# Designing a minibinder against a Deinococcus peroxiredoxin

The binder covers a patch of loops and short helical stretches on a thioredoxin-dependent peroxiredoxin from Deinococcus. All structures here are predicted, and every effect comes from comparing computed interfaces rather than from measurement.

Target sequence: MSLRSGQAAPLFEARSDDGRRVALRELRGEWVALFFFSGALTPAGRLEAQQFEAVQRDFQQLGAQVIGVSSDTEASQALLRQTCQLSFPLLPDAQRRIGKAYGVLGGALGLLGFNQRRTFLIDPAGRVAYVWRGVKPNRHAAEVLCELSRQQGQAGPRSQQISHGPV

Starting binder, 86 residues: MSKKERKEAEKAYKKLDKEVAKIPPEDKLAREKKQVKGMIEIVEKYDGDKADELDEAAEKALKNVPEEDWIEKLKDVKEFFFELLA

In silico complex, binder last:
Amino acid sequence: MSLRSGQAAPLFEARSDDGRRVALRELRGEWVALFFFSGALTPAGRLEAQQFEAVQRDFQQLGAQVIGVSSDTEASQALLRQTCQLSFPLLPDAQRRIGKAYGVLGGALGLLGFNQRRTFLIDPAGRVAYVWRGVKPNRHAAEVLCELSRQQGQAGPRSQQISHGPV
Amino acid sequence: MSKKERKEAEKAYKKLDKEVAKIPPEDKLAREKKQVKGMIEIVEKYDGDKADELDEAAEKALKNVPEEDWIEKLKDVKEFFFELLA
Repeated sequence: MSLRSGQAAPLFEARSDDGRRVALRELRGEWVALFFFSGALTPAGRLEAQQFEAVQRDFQQLGAQVIGVSSDTEASQALLRQTCQLSFPLLPDAQRRIGKAYGVLGGALGLLGFNQRRTFLIDPAGRVAYVWRGVKPNRHAAEVLCELSRQQGQAGPRSQQISHGPV
Repeated sequence: MSKKERKEAEKAYKKLDKEVAKIPPEDKLAREKKQVKGMIEIVEKYDGDKADELDEAAEKALKNVPEEDWIEKLKDVKEFFFELLA
């Protein structure tokens, strides 16, 4: 079952590749851009991480934490951090606990031992605000940043016109 | 997928095939796992919804199935991959 917008984001607590403790429960009051990437030592994973780092200050100015997750070891993620000079936390999920909770390991890639690529935008109340699938790494971080802005009330008139009608 | 994206996916598949060939031929299951993973990743680059369909088909083929039967069960999944590129 895929995690969808409006649902409570599964809680997690982990130590990042660089030793920081990251607990979703403690990020209440902030937005979280949680991206699952296919591997720390893959070109696609590197490109996606670099794209998020390129706009990391914009996320911070909007009150958002960027967090990357993969099934790699801490050592592999630390190498990615060093190679790309990343500033945000990377969570080594070698036992796939976080990936399973977020439904990333629910498909064939999960049976074969790999995370699917997914990105979740989590609001300050800890609920999933948006989910991305099938991302194009060269534009994905900008897409997430744009949606974050829309969720924070910078949505254009088109979004307001769509929200009508009784429940 | 566009015609251009289909051609790029076919080129990516040729590269995948070469990478699979680096695995010893006696390790047929390892070859199969790498091939199916690569097929899903190729489609995901261009169309996430179709990649989810391919992944779901593979999950159905593998779930609750012993690994010794996976090669046979994945034959239809690989045909589905090529249909997605057609």

Each candidate mutates the reference, the best design so far, and is discarded unless it improves on it. Residues belong to the binder unless marked as the target's.

## Candidate 1

Q: What do E5N in helix 1 and G48L and D55S in helix 3 do to the starting design?

A: The set is predicted to be deleterious. Neither design settles into a reliable pose, so contacts cannot explain the difference. The start remains the reference.

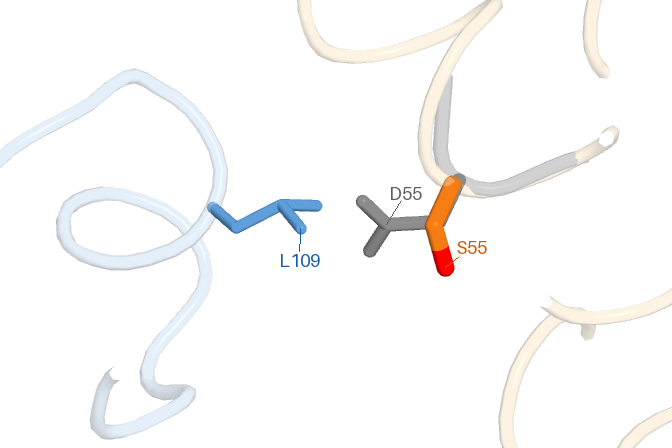
D55S near target L109, with the old binder laid onto the new pose (old side chain gray, new orange, target residues blue). The close-ups each come from a single predicted structure, whose polar contacts are dashed; the description keeps to bonds found in a majority of the models.

## Candidate 2

Q: What is the effect of K45D in helix 2?

A: It is predicted to be highly beneficial and becomes the reference. A credible pose appears, in which D45 forms a salt bridge with target R117 and rests against target P137. The lysine probably repelled the arginine that aspartate now attracts.

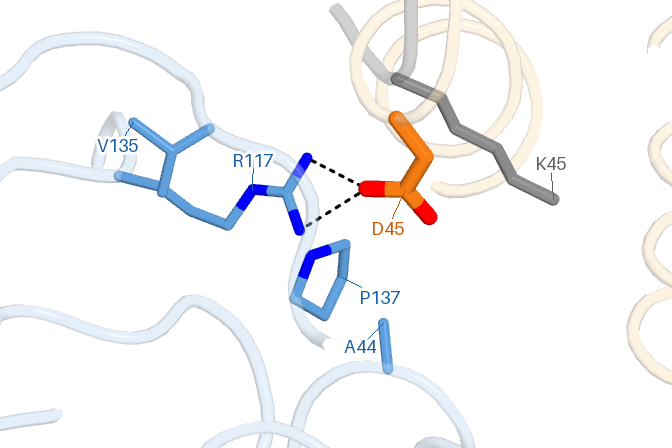
K45D with target A44, R117, V135 and P137.

## Candidate 3

Q: How does the design respond to E41R and D45F in helix 2, with A58E in helix 3?

A: Together they are predicted to be severely damaging. E41 had hydrogen-bonded to target S38 and R117, D45 had paired with that arginine, and A58 had grazed target A108. No dependable pose remains. Removing two acids beside an arginine is a plausible cause, though no mutation is isolated.

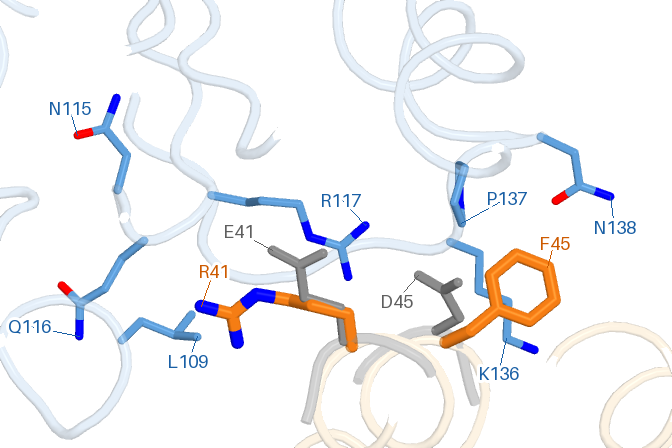
D45F and E41R laid onto the earlier pose, near target L109, R117 and P137.

## Candidate 4

Q: What follows from K37V in helix 2 and W70L in helix 4?

A: This pair is predicted to be deleterious. Valine keeps the lysine's contacts with target L109 and F114 but trades target S38 for L112. L70 only brushes target L112, where tryptophan had packed. L74 now reaches that leucine, but V36 leaves it, and D52 loses its salt bridge with target R133. The smaller side chains may fill this surface less well.

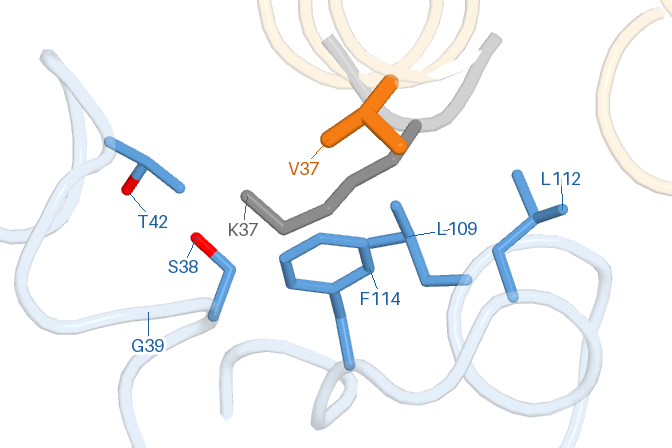
K37V with target S38, L109, L112 and F114.

## Candidate 5

Q: What does V36M in helix 2 do?

A: It is predicted to be neutral, so the reference keeps valine. Both side chains lie against target L112, although L62 loses touch with target L111. Either nonpolar residue seems to suit this spot.

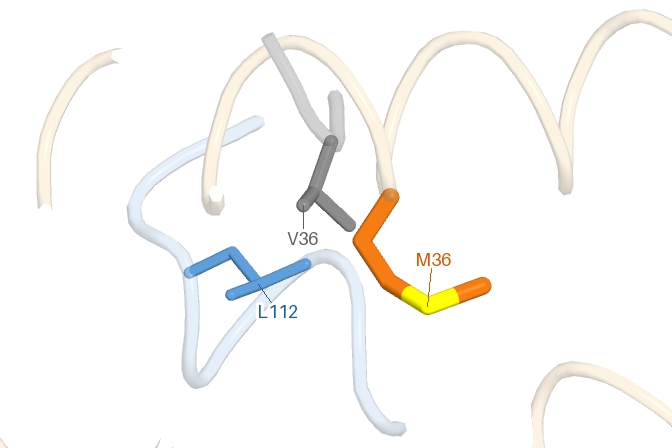
V36M beside target L112.

## Candidate 6

Q: How does K33E in helix 2 fare?

A: The charge reversal is predicted to be strongly deleterious. Glutamate touches target L112 as lysine did, so the local contact does not explain it. Elsewhere, V36, E41 and L62 lose packing against target L112, R117 and L111, respectively, while E44 and Y46 reach target R117 and K136. The binder may have shifted away from the leucines.

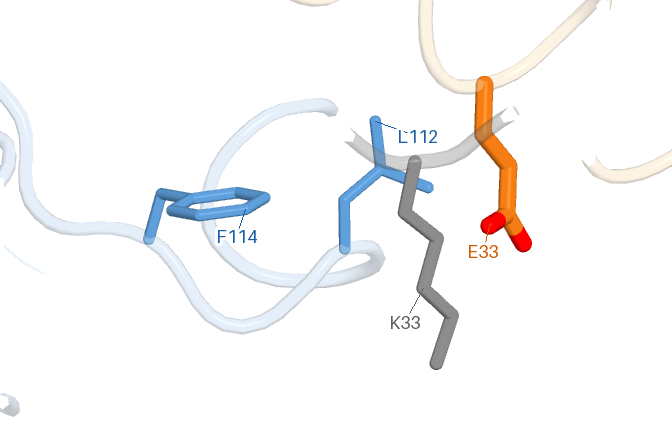
K33E with target L112 and F114.

## Candidate 7

Q: What happens with K33Y and K37I in helix 2, plus D52W in helix 3?

A: The combination is predicted to be very damaging, and the pose becomes uncertain. The lysines had lain against target S38, L109, L112 and F114, while D52 had paired with target R133. Tryptophan cannot replace that salt bridge, but any of the three mutations could be responsible.

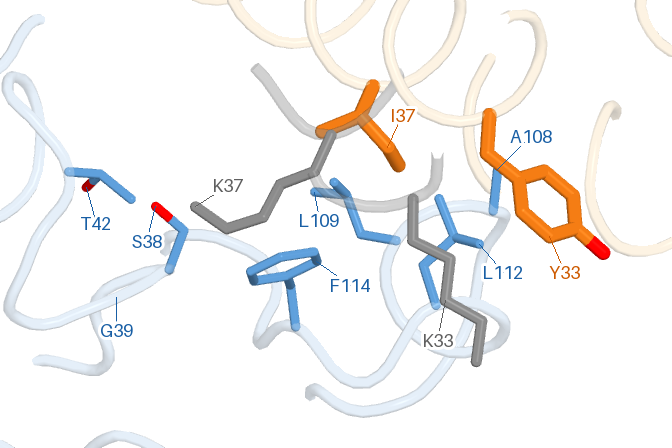
K37I and K33Y near target S38, L109, L112 and F114.

## Candidate 8

Q: What comes of D52N, E59D and L62F, all in helix 3?

A: They are predicted to be highly deleterious. Uncharged N52 exchanges the salt bridge with target R133 for a hydrogen bond to target R118. The shorter D59 keeps target G107 but loses A108. F62 merely skims target L111, whereas leucine had packed against both L111 and L112. E41 also loses contacts with target R117, suggesting a disturbance that spreads to helix 2.

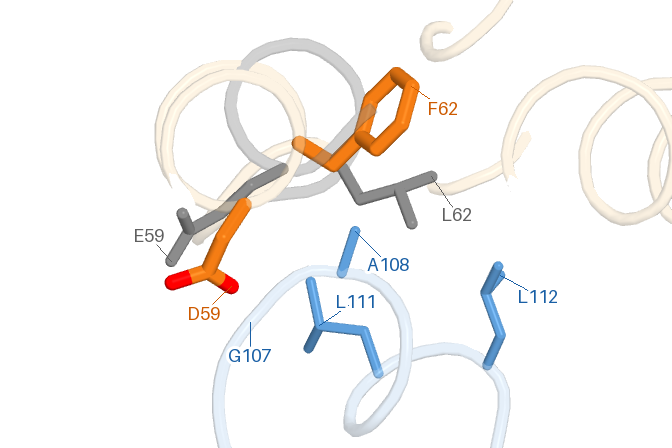
E59D and L62F with target G107, A108, L111 and L112.

## Candidate 9

Q: What is the result of E41K in helix 2 with D55E in helix 3?

A: These mutations are predicted to be severely damaging, leaving no reliable pose. E41 had hydrogen-bonded to target S38 and R117, and D55 to the backbone of target A108. As in candidate 3, a positive residue at 41 may repel the target arginine, though D55E could contribute.

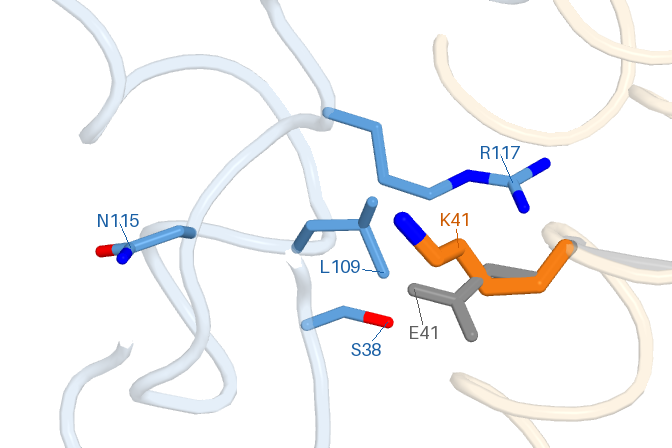
E41K laid onto the earlier pose, with target S38, L109, N115 and R117.

## Candidate 10

Q: How do K34F in helix 2 and G48L in helix 3 affect the design?

A: The pair is predicted to be advantageous, and both enter the reference. Neither old residue had a lasting target contact. Now F34 packs against target T42 and L48 against target R133, although D45 leaves target P137. The added nonpolar contact probably helps, but the credit cannot be divided. G48L was also in candidate 1, so an outcome for a group need not apply to each member.

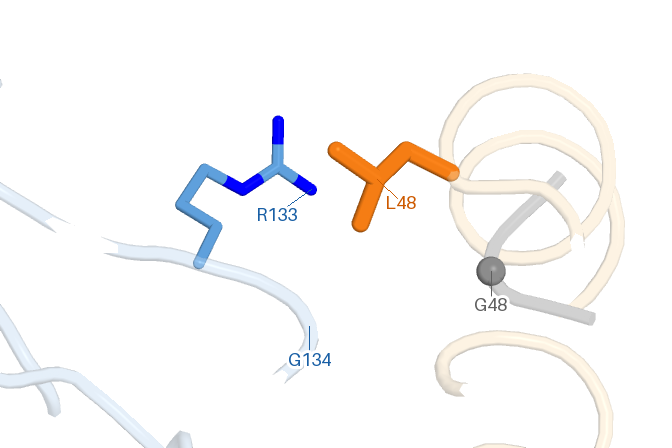
G48L with target R133 and G134.

## Candidate 11

Q: What do K4E in helix 1 and K37R and D45K in helix 2 do?

A: This trio is predicted to be deleterious. Position 4 stays clear of the target. R37 hydrogen-bonds to the backbone of target S38 and adds contact with target T42, which F34 abandons for target F114. K45 loses the salt bridge with target R117, the likeliest cost, and E19 slips off target P43.

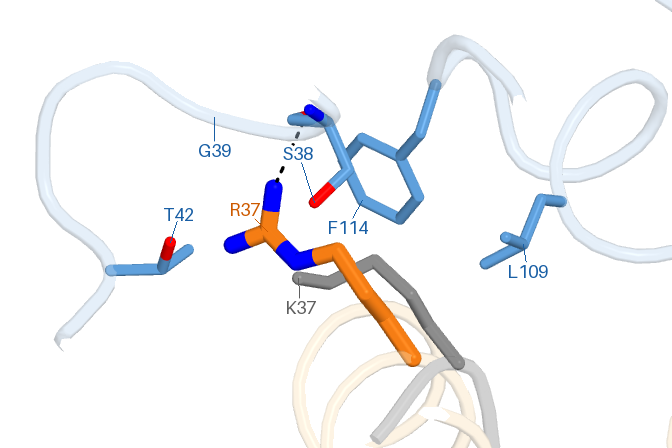
K37R with target S38, T42, L109 and F114.

## Candidate 12

Q: What about K37R and D45K without K4E?

A: They too are predicted to be deleterious, so the setback does not require K4E. R37 again bonds to the backbone of target S38. K45 only grazes target L47, K136 and P137, and the salt bridge with target R117 is again missing, consistent with a preference for an acid here.

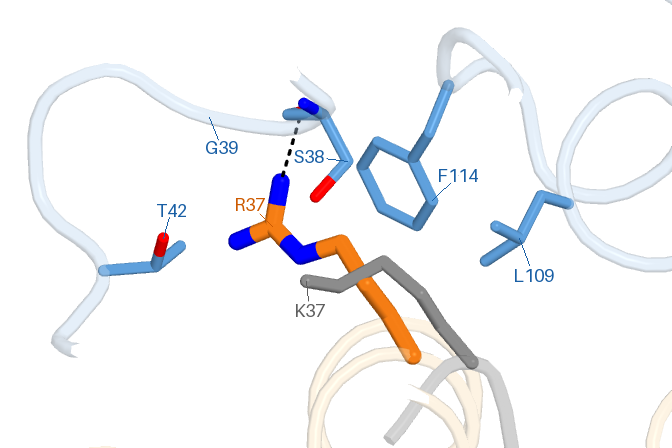
K37R with target S38, G39, L109 and F114.

## Candidate 13

Q: How do L48Q and D55Y in helix 3 fare?

A: They are predicted to be strongly damaging, and no convincing pose survives. L48 had packed against target R133, while D55 had nestled against target G107 and A108, hydrogen-bonding to the backbone of A108 and L109. Tyrosine may be too bulky there, though glutamine could share the blame.

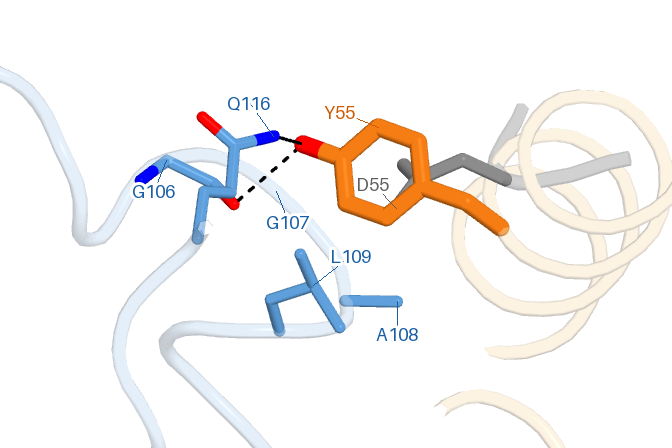
D55Y with target G107, A108, L109 and Q116.

## Candidate 14

Q: What is the effect of K33R in helix 2 with L48F and D55E in helix 3?

A: This set is predicted to be deleterious. All three keep their predecessors' contacts. R33 even adds a hydrogen bond to the backbone of target L112, and E55 adds one to target Q116, while F48 stays on target R133. The contacts do not account for the decline.

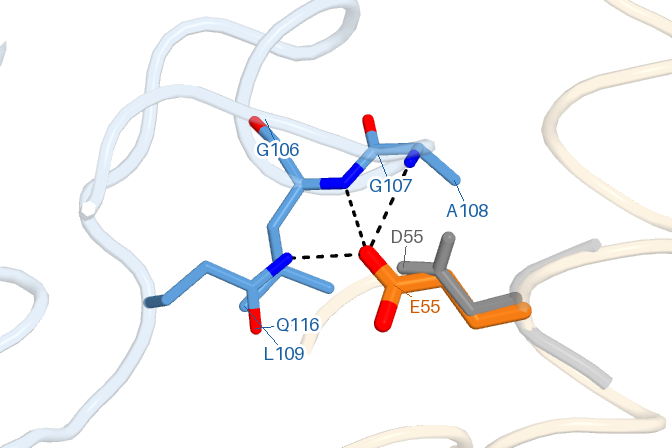
D55E with target G107, A108, L109 and Q116.

## Candidate 15

Q: What follows from K4E in helix 1, K37R in helix 2 and E59T in helix 3?

A: The combination is predicted to be beneficial, and all three are kept. E4 makes no lasting contact. R37 gives up lysine's hydrogen bond to target S38 but packs against target S38, T42, L109 and F114. T59 replaces glutamate's packing on target G107 and A108 with a hydrogen bond to the A108 backbone. No mutation earns sole credit, but the result points to D45K as the liability in candidates 11 and 12.

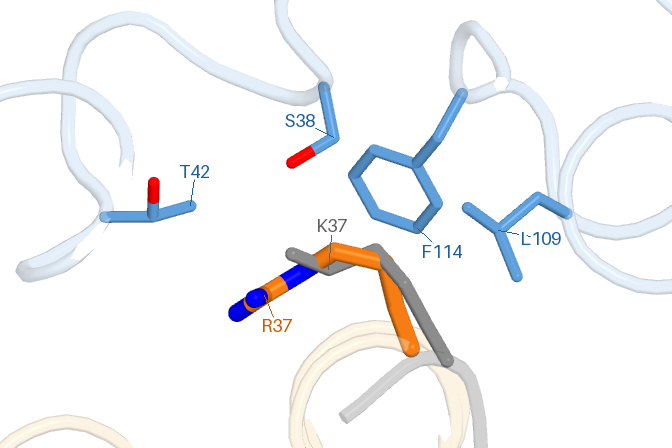
K37R with target S38, T42, L109 and F114.

## The final design

Candidate 15 is the best overall, carrying K4E, K34F, K37R, K45D, G48L and E59T. Its modelled interface is confident and far better than the start's.

Final sequence: MSKEERKEAEKAYKKLDKEVAKIPPEDKLAREKFQVRGMIEIVEDYDLDKADELDEAATKALKNVPEEDWIEKLKDVKEFFFELLA

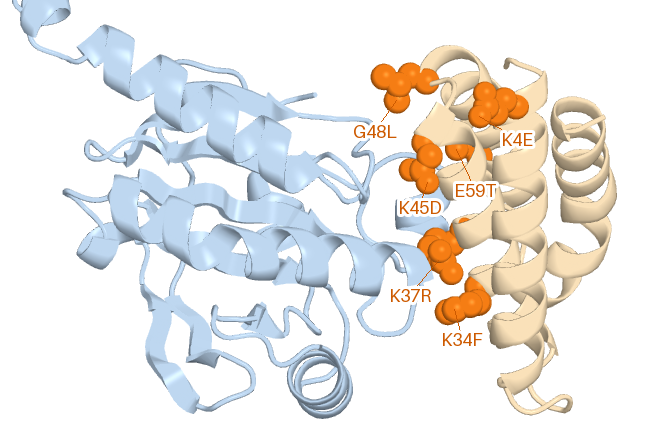
The final complex, with the target pale blue, the binder pale orange and side chains that differ from the start as orange spheres.

## What this target wants

The predictions favor acids facing the target's arginines. D45, the clearest single gain, joins E41 and E44 around target R117, while D52 pairs with target R133.

They also favor nonpolar cover for target L109, L111, L112 and F114, supplied by V36, I40, L62, W70 and the long side chains of K33 and R37. Methionine is tolerated at 36. Small polar residues, D55 and T59, suit the backbone of target A108. F34, against target T42, and L48 arrived together in a gain, although L48 shows no steady contact in the final model.

The predictions argue against lysine at 45 and glutamate at 33. On weaker evidence from combined mutations, they also disfavor a positive charge at 41, removing the acid at 52, enlarging 55 or 62, and shrinking 70.